# Editing a minibinder against a DUF3850 domain-containing protein

The target was a DUF3850 domain-containing protein from Eubacteriales.

Target sequence: MQFLYDKQVVVKRYSSTLGEFNRPNKTLVEVGTYECHTAESSTTTAQLQPQKKNTTDLTLYTDPEAPIKRGDILYIYELDEYDKPIMSTEFKAIADKPYKKRTQLIVSLLSEEEV

Starting minibinder: SLRMMILMMKMRKLYLKTKRLAKKYSPKLYNLLQFVVDFAQKNMDEENEEIRYRKMKIYYKILKIIYKLVLIKIKNQ

Predicted complex (target, then binder):
Amino acid sequence: MQFLYDKQVVVKRYSSTLGEFNRPNKTLVEVGTYECHTAESSTTTAQLQPQKKNTTDLTLYTDPEAPIKRGDILYIYELDEYDKPIMSTEFKAIADKPYKKRTQLIVSLLSEEEV
Amino acid sequence: SLRMMILMMKMRKLYLKTKRLAKKYSPKLYNLLQFVVDFAQKNMDEENEEIRYRKMKIYYKILKIIYKLVLIKIKNQ
């Protein structure tokens, strides 16, 4: 466990299944829950267009074996001192291109406004 | 290694405490903390365990300094 893993990510993914009468049915399936860290550049950003920023410097770091793929829906929570998720801190993001390094998986995050 | 695991646990506890206090009391120290931990995160890919351990000890020292600065900020509020 990395000392910087101060957040928890719940990974969900759309899965196509055949529903009734063989119609495609997309369901959101939970893939897993992982400890993680996010890095953001927090300068004096004038967040005009409020929250409609085009910053893409949000990056998620997690276990190198986490099975995150481009397009996954990520629910990210801060952890308290007891390693419990703080539900009021929920942050939703979309996984972009993952890069696997030796000790960590690095995932670029898209905001839901960019999707 | 056991020494690295113990160090990581100490750093984690200090980091989480420092983050919460800085977020509340000092945006400047919060930003400094985030800058330092991002740099530490990049150094977790160091393959030599001895070098990695020595680097993380340095980051632990820096975290303690930031924590003390946050406490000073709180006292002066």

All structures and outcomes were computed rather than measured, with each edit judged by comparing predicted interfaces.

## Binder helices 3 and 2

The first candidate, p.Arg52Met in binder helix 3, greatly outperformed the starting design in silico. The starting binder could not be placed reliably on the target, and Met52 made no consistent contact of its own, so the contacts did not explain the gain. This candidate became the reference, the best design so far, on which further edits were made and against which they were judged.

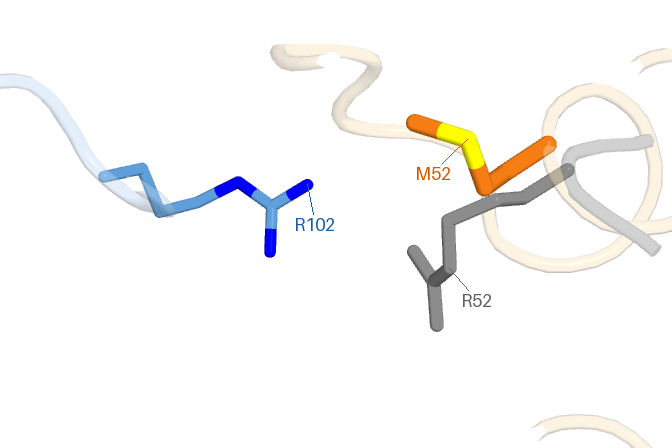
The p.Arg52Met edit with target Arg102, showing the old side chain in gray, the new one in orange and the target in blue. In every panel, a dashed line is a polar contact in that particular model; a bond that most other predictions lack is treated as absent in the text.

With p.Ala40Arg in helix 2, the modelled interface deteriorated sharply. Binder Ala40 had only grazed target Leu4, and with arginine there the binder no longer had a dependable placement. A long, charged side chain was probably hard to accommodate beside that nonpolar residue. The reference kept alanine.

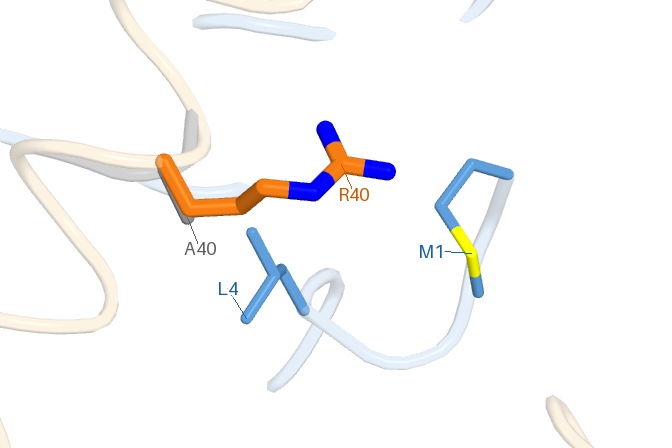
The p.Ala40Arg edit, shown with target Met1 and Leu4.

## Around target Phe3, Leu4 and Tyr5

In helix 1, p.Met11Ser left predicted binding about the same. Serine lay against target Phe3, as methionine had. Elsewhere, binder Met8 gained contact with target Gln2, while binder Met44 lost its packing against Gln2 and Leu4. The long side chain at position 11 seemed dispensable, but the edit was not carried forward.

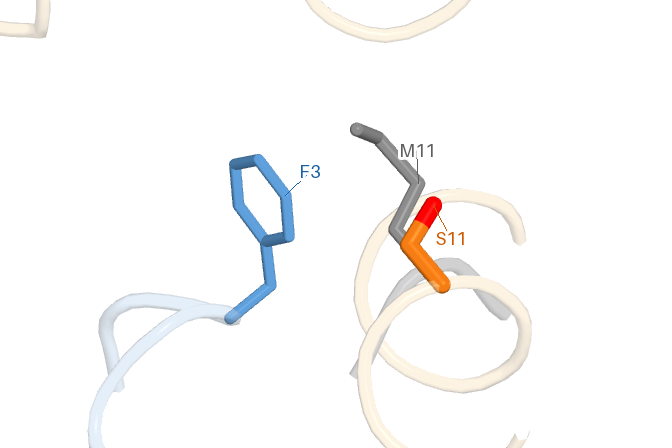
The p.Met11Ser edit beside target Phe3.

The neighboring edit p.Arg12Val was expected to reduce affinity severely. Binder Arg12 had rested against target Phe3, hydrogen-bonded to the backbone of Tyr5 and formed a salt bridge with Asp83. With valine, no reliable complex emerged. Its short, branched side chain could supply neither polar interaction and was less suited to a helix, either of which may have contributed. Arg12 stayed.

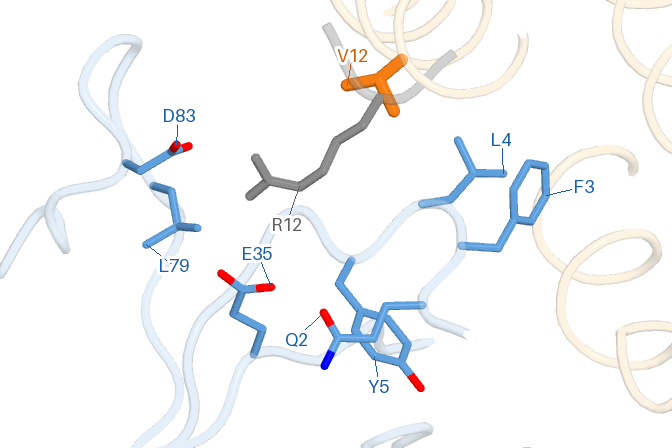
The p.Arg12Val edit among target residues including Phe3, Tyr5, Glu35 and Asp83.

The candidate carrying p.Gln41His in helix 2 outperformed the reference in silico and replaced it. Binder Gln41 had packed against target Leu4, His37 and Tyr61 and hydrogen-bonded to Gln104 through both side chain and backbone. Histidine kept that packing and the backbone bond, gave up the side-chain bond to Gln104, and reached Phe3, touching it and hydrogen-bonding to its backbone. A compact polar ring plausibly suited this partly aromatic site. Binder Met8, Met11 and Val37 also gained packing against target Met1, Leu4 and His37, respectively, although binder Arg12 and Met44 lost some of theirs.

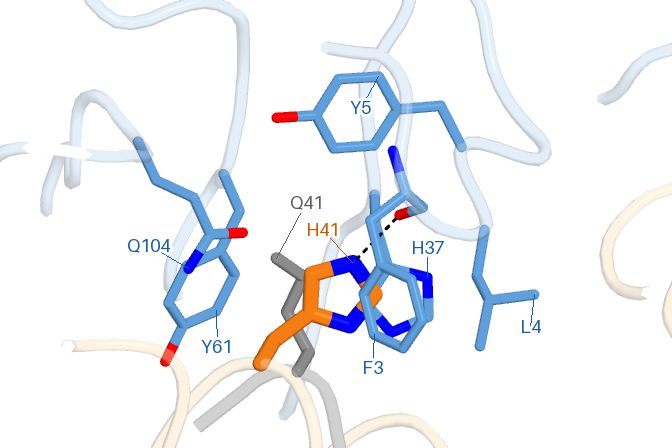
The p.Gln41His edit with target Phe3, Leu4, Tyr5, His37, Tyr61 and Gln104.

On this new reference, the charge reversal p.Arg12Glu was computed to be unfavorable and was dropped. Glutamate hydrogen-bonded to the target backbone at Leu4 and Tyr5 and packed against Leu4, but it lost the salt bridge to Asp83 and brought a negative charge close to Glu35. Together with the valine result, this suggested that binder position 12 benefited both from reaching the target backbone and from complementing the nearby acids.

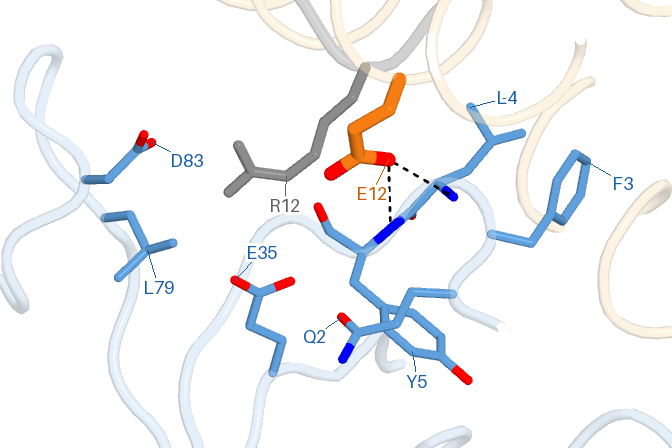
The p.Arg12Glu edit among target residues including Leu4, Tyr5, Glu35 and Asp83.

An acid one position earlier, p.Met11Asp, was computed to be roughly neutral. Binder Met11 had touched target Phe3 and Leu4, whereas aspartate touched only Phe3. Binder His41 shifted its packing from Phe3 to Tyr5, binder Ala40 lost Phe3, and binder Asp45 gained contacts with target Lys101 and Thr103. These changes may have offset one another, and the reference was unchanged.

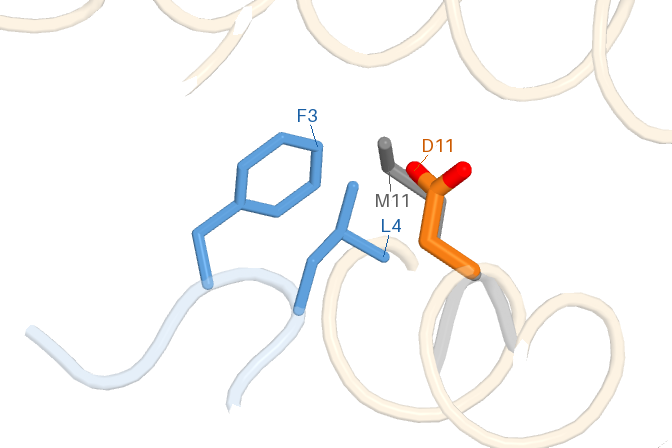
The p.Met11Asp edit beside target Phe3 and Leu4.

## Target Asp6 and the surface around His37

The helix 1 edit p.Leu16Tyr was predicted to diminish binding greatly. Binder Leu16 had lain against target Asp6; tyrosine kept that contact and extended to Asp80 and Glu81 in a target loop. No contact was lost, so the cause was not evident, though a bulky ring may have hindered hydration of those acids. Touching more of the target was no guarantee of a better design, and leucine was retained.

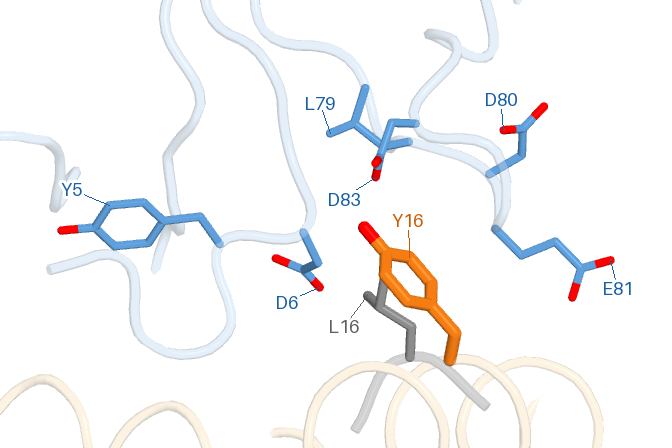
The p.Leu16Tyr edit with target residues including Asp6, Asp80 and Glu81.

Back in helix 2, p.His41Arg underperformed in silico by a wide margin. Arginine formed a salt bridge with target Asp6, hydrogen-bonded to the Leu4 backbone and still touched His37. However, it gave up histidine's packing against Phe3, Leu4 and Tyr61, along with the hydrogen bonds to Phe3 and Gln104. Binder Lys19 also lost its salt bridge to target Glu78. The new charge pairing apparently could not replace the ring's fit, and His41 stayed.

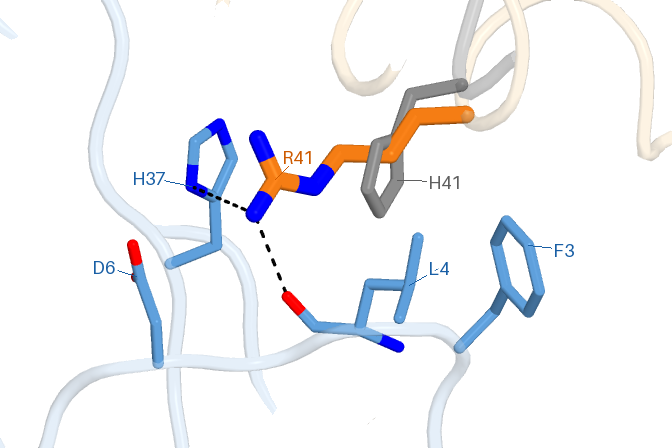
The p.His41Arg edit with target Phe3, Leu4, Asp6 and His37, the old binder superimposed on the new pose.

Next door, p.Ala40Leu was expected to reduce affinity and was not kept. In this reference, binder Ala40 sat against target Phe3, yet the larger leucine only brushed Phe3 and Leu4. Binder Met11 lost its contact with Phe3, and binder His41 lost its hydrogen bond to that residue's backbone. Since both arginine and leucine fared worse than alanine, limited room seemed a likelier explanation than charge alone.

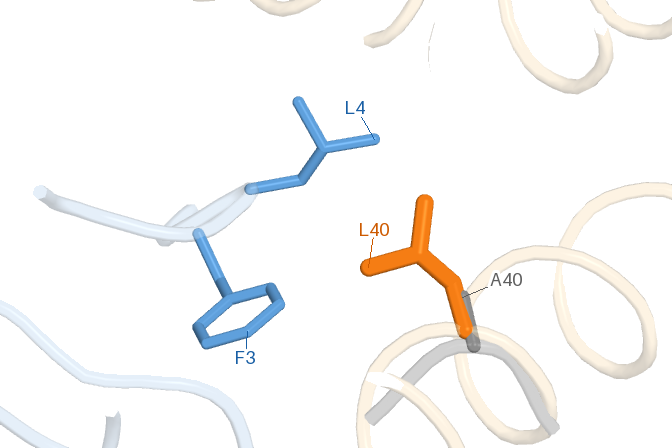
The p.Ala40Leu edit beside target Phe3 and Leu4.

The modelled interface deteriorated greatly with p.His41Tyr, leaving the reference in place. Tyrosine preserved all of histidine's contacts and added packing against target Tyr5 and a hydrogen bond to its backbone. Elsewhere, binder Met52 lost target Met1, while binder Asp45 gained target Lys101. These contacts did not account for so large a decline, although the bigger ring may have fitted less comfortably.

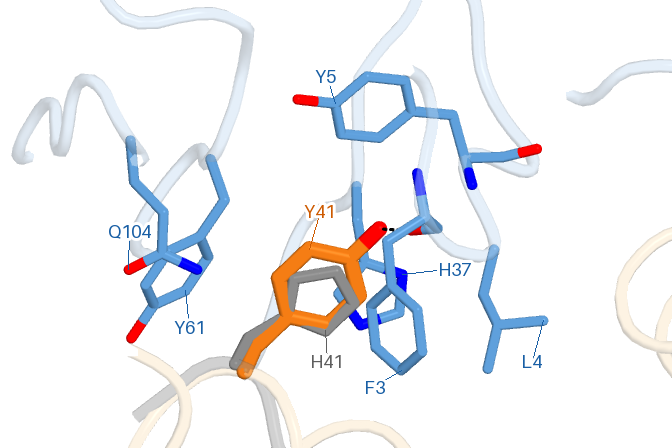
The p.His41Tyr edit with target Phe3, Leu4, Tyr5, His37, Tyr61 and Gln104.

## The target's Asp6 and Glu78 pair

In helix 1, p.Lys19Trp was computed to be strongly unfavorable and was set aside. Binder Lys19 had formed salt bridges with Asp6 and Glu78, both on target strands, whereas tryptophan merely leaned against Glu78. New salt bridges from binder Lys23 to target Glu78 and from binder Arg12 to target Glu35 did not rescue the candidate, which also lost some packing against target Met1 and Phe3.

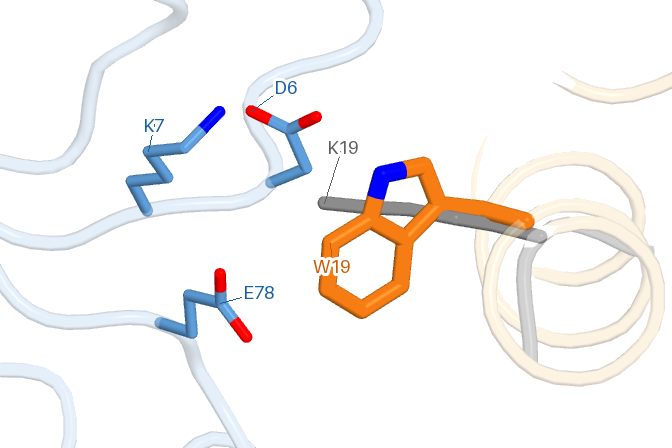
The p.Lys19Trp edit with target Asp6, Lys7 and Glu78.

A smaller ring at the same position, p.Lys19His, was also predicted to diminish binding sharply. Histidine scarcely reached target Asp6, and the same substitute salt bridges appeared from binder Arg12 and Lys23. Binder His41 also lost its hydrogen bond to the target Phe3 backbone. Rings of different sizes had now both fared poorly, pointing to the loss of lysine's flexible, positively charged reach as the shared cause. Lys19 was kept.

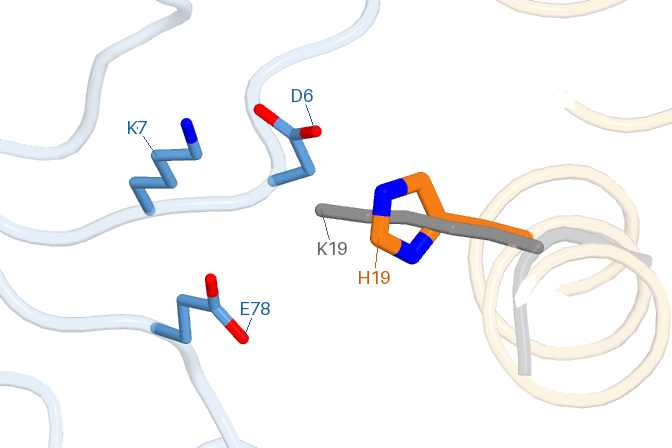
The p.Lys19His edit with target Asp6, Lys7 and Glu78.

## The target's N-terminal loop and binder helices 1 and 3

Made on the reference containing His41, p.Met11Ser was predicted to boost binding and was carried forward. Serine kept contact with target Phe3 but not Leu4. Binder Met8, Ala40 and His41 stopped packing against Phe3, while His41 gained target Tyr5, binder Met56 gained target Met1, and binder Arg12 added a salt bridge to target Glu35. The same edit had been neutral alongside Gln41, so its value appeared to depend on position 41. A very small, uncharged residue may have let the target loop settle more favorably, since aspartate had brought no gain in this background.

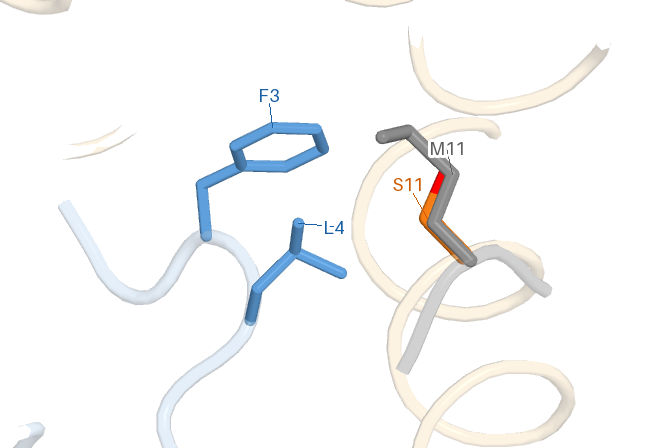
The p.Met11Ser edit beside target Phe3 and Leu4.

With p.Lys57Met in helix 3, the modelled interface was essentially unchanged. Neither lysine nor methionine made a lasting contact with the target, which probably explained why removing the charge mattered so little. The reference retained Lys57.

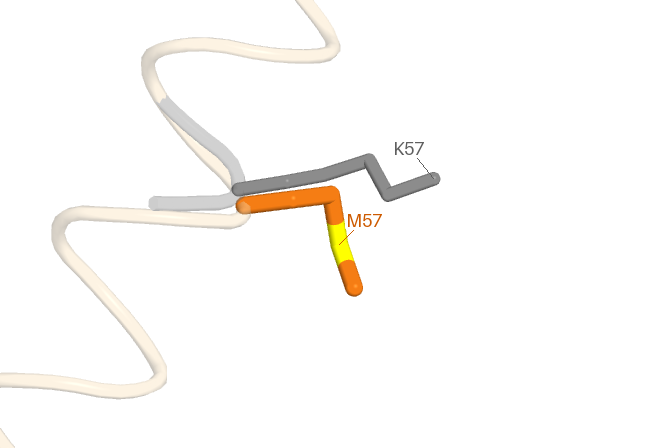
The p.Lys57Met edit, with no target residue near enough to be drawn.

The candidate with p.Met8Phe in helix 1 underperformed in silico and was not adopted. Binder Met8 had packed against target Met1 and Gln2; phenylalanine kept Met1 but exchanged Gln2 for Phe3. The salt bridge from binder Arg12 to target Glu35 disappeared, as did the contact between binder Met56 and target Met1. Both had arrived with Ser11, so the rigid ring may have disturbed an arrangement that flexible methionine allowed.

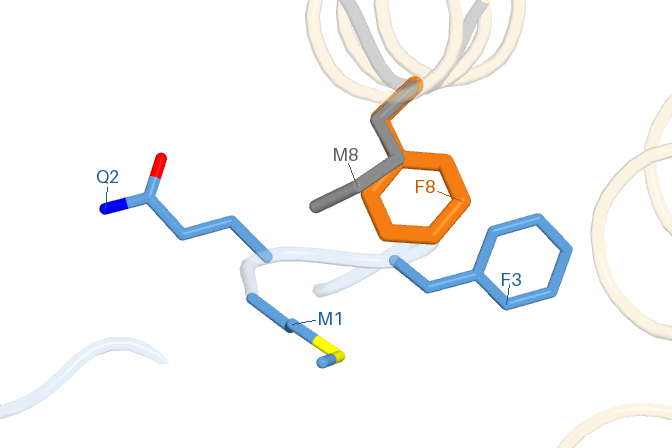
The p.Met8Phe edit with target Met1, Gln2 and Phe3.

## The interface as a whole

The best design overall carried p.Met11Ser/p.Gln41His/p.Arg52Met. It far outperformed the starting design in silico, and its interface was predicted with confidence.

Final sequence: SLRMMILMMKSRKLYLKTKRLAKKYSPKLYNLLQFVVDFAHKNMDEENEEIMYRKMKIYYKILKIIYKLVLIKIKNQ

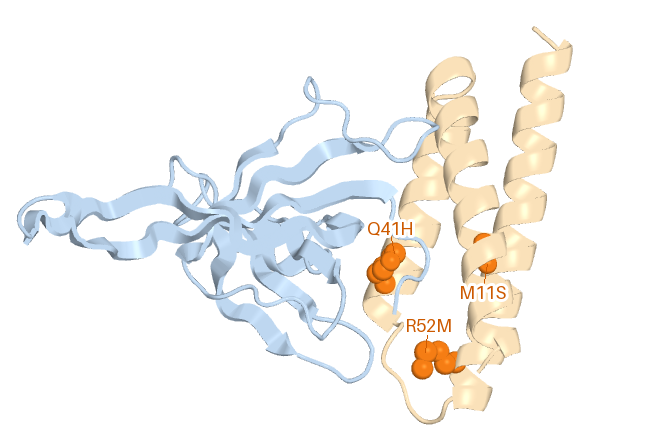
The whole final complex, with the target in pale blue, the binder in pale orange and the side chains that differ from the start as orange spheres.

The predictions favored a binder that met the target's acids with long, positive side chains from helix 1. Binder Arg12 paired with target Glu35 and Asp83, and binder Lys19 with target Asp6 and Glu78. On helix 2, they favored a compact, hydrogen-bonding ring at position 41, where histidine lay against target Leu4, Tyr5, His37 and Tyr61 and ranked above glutamine, arginine and tyrosine.

Around the target's N-terminal loop, the preferred binder residues were flexible methionines at 8 and 52, a small alanine at 40 and, with His41 present, serine at 11. Binder Tyr15, Val37, Met44, Met56, Tyr59 and Leu63 also packed against that loop, while binder Asp38 hydrogen-bonded to target His37 and binder Asp45 to target Arg102 and Thr103. These supporting positions were never varied, so their preferences remained unknown.

The predictions argued against removing the positive charge at binder position 12 or 19, enlarging the side chain at 40 or 41, and placing a bulky aromatic ring at 8 or 16, even where the replacement reached new parts of the target.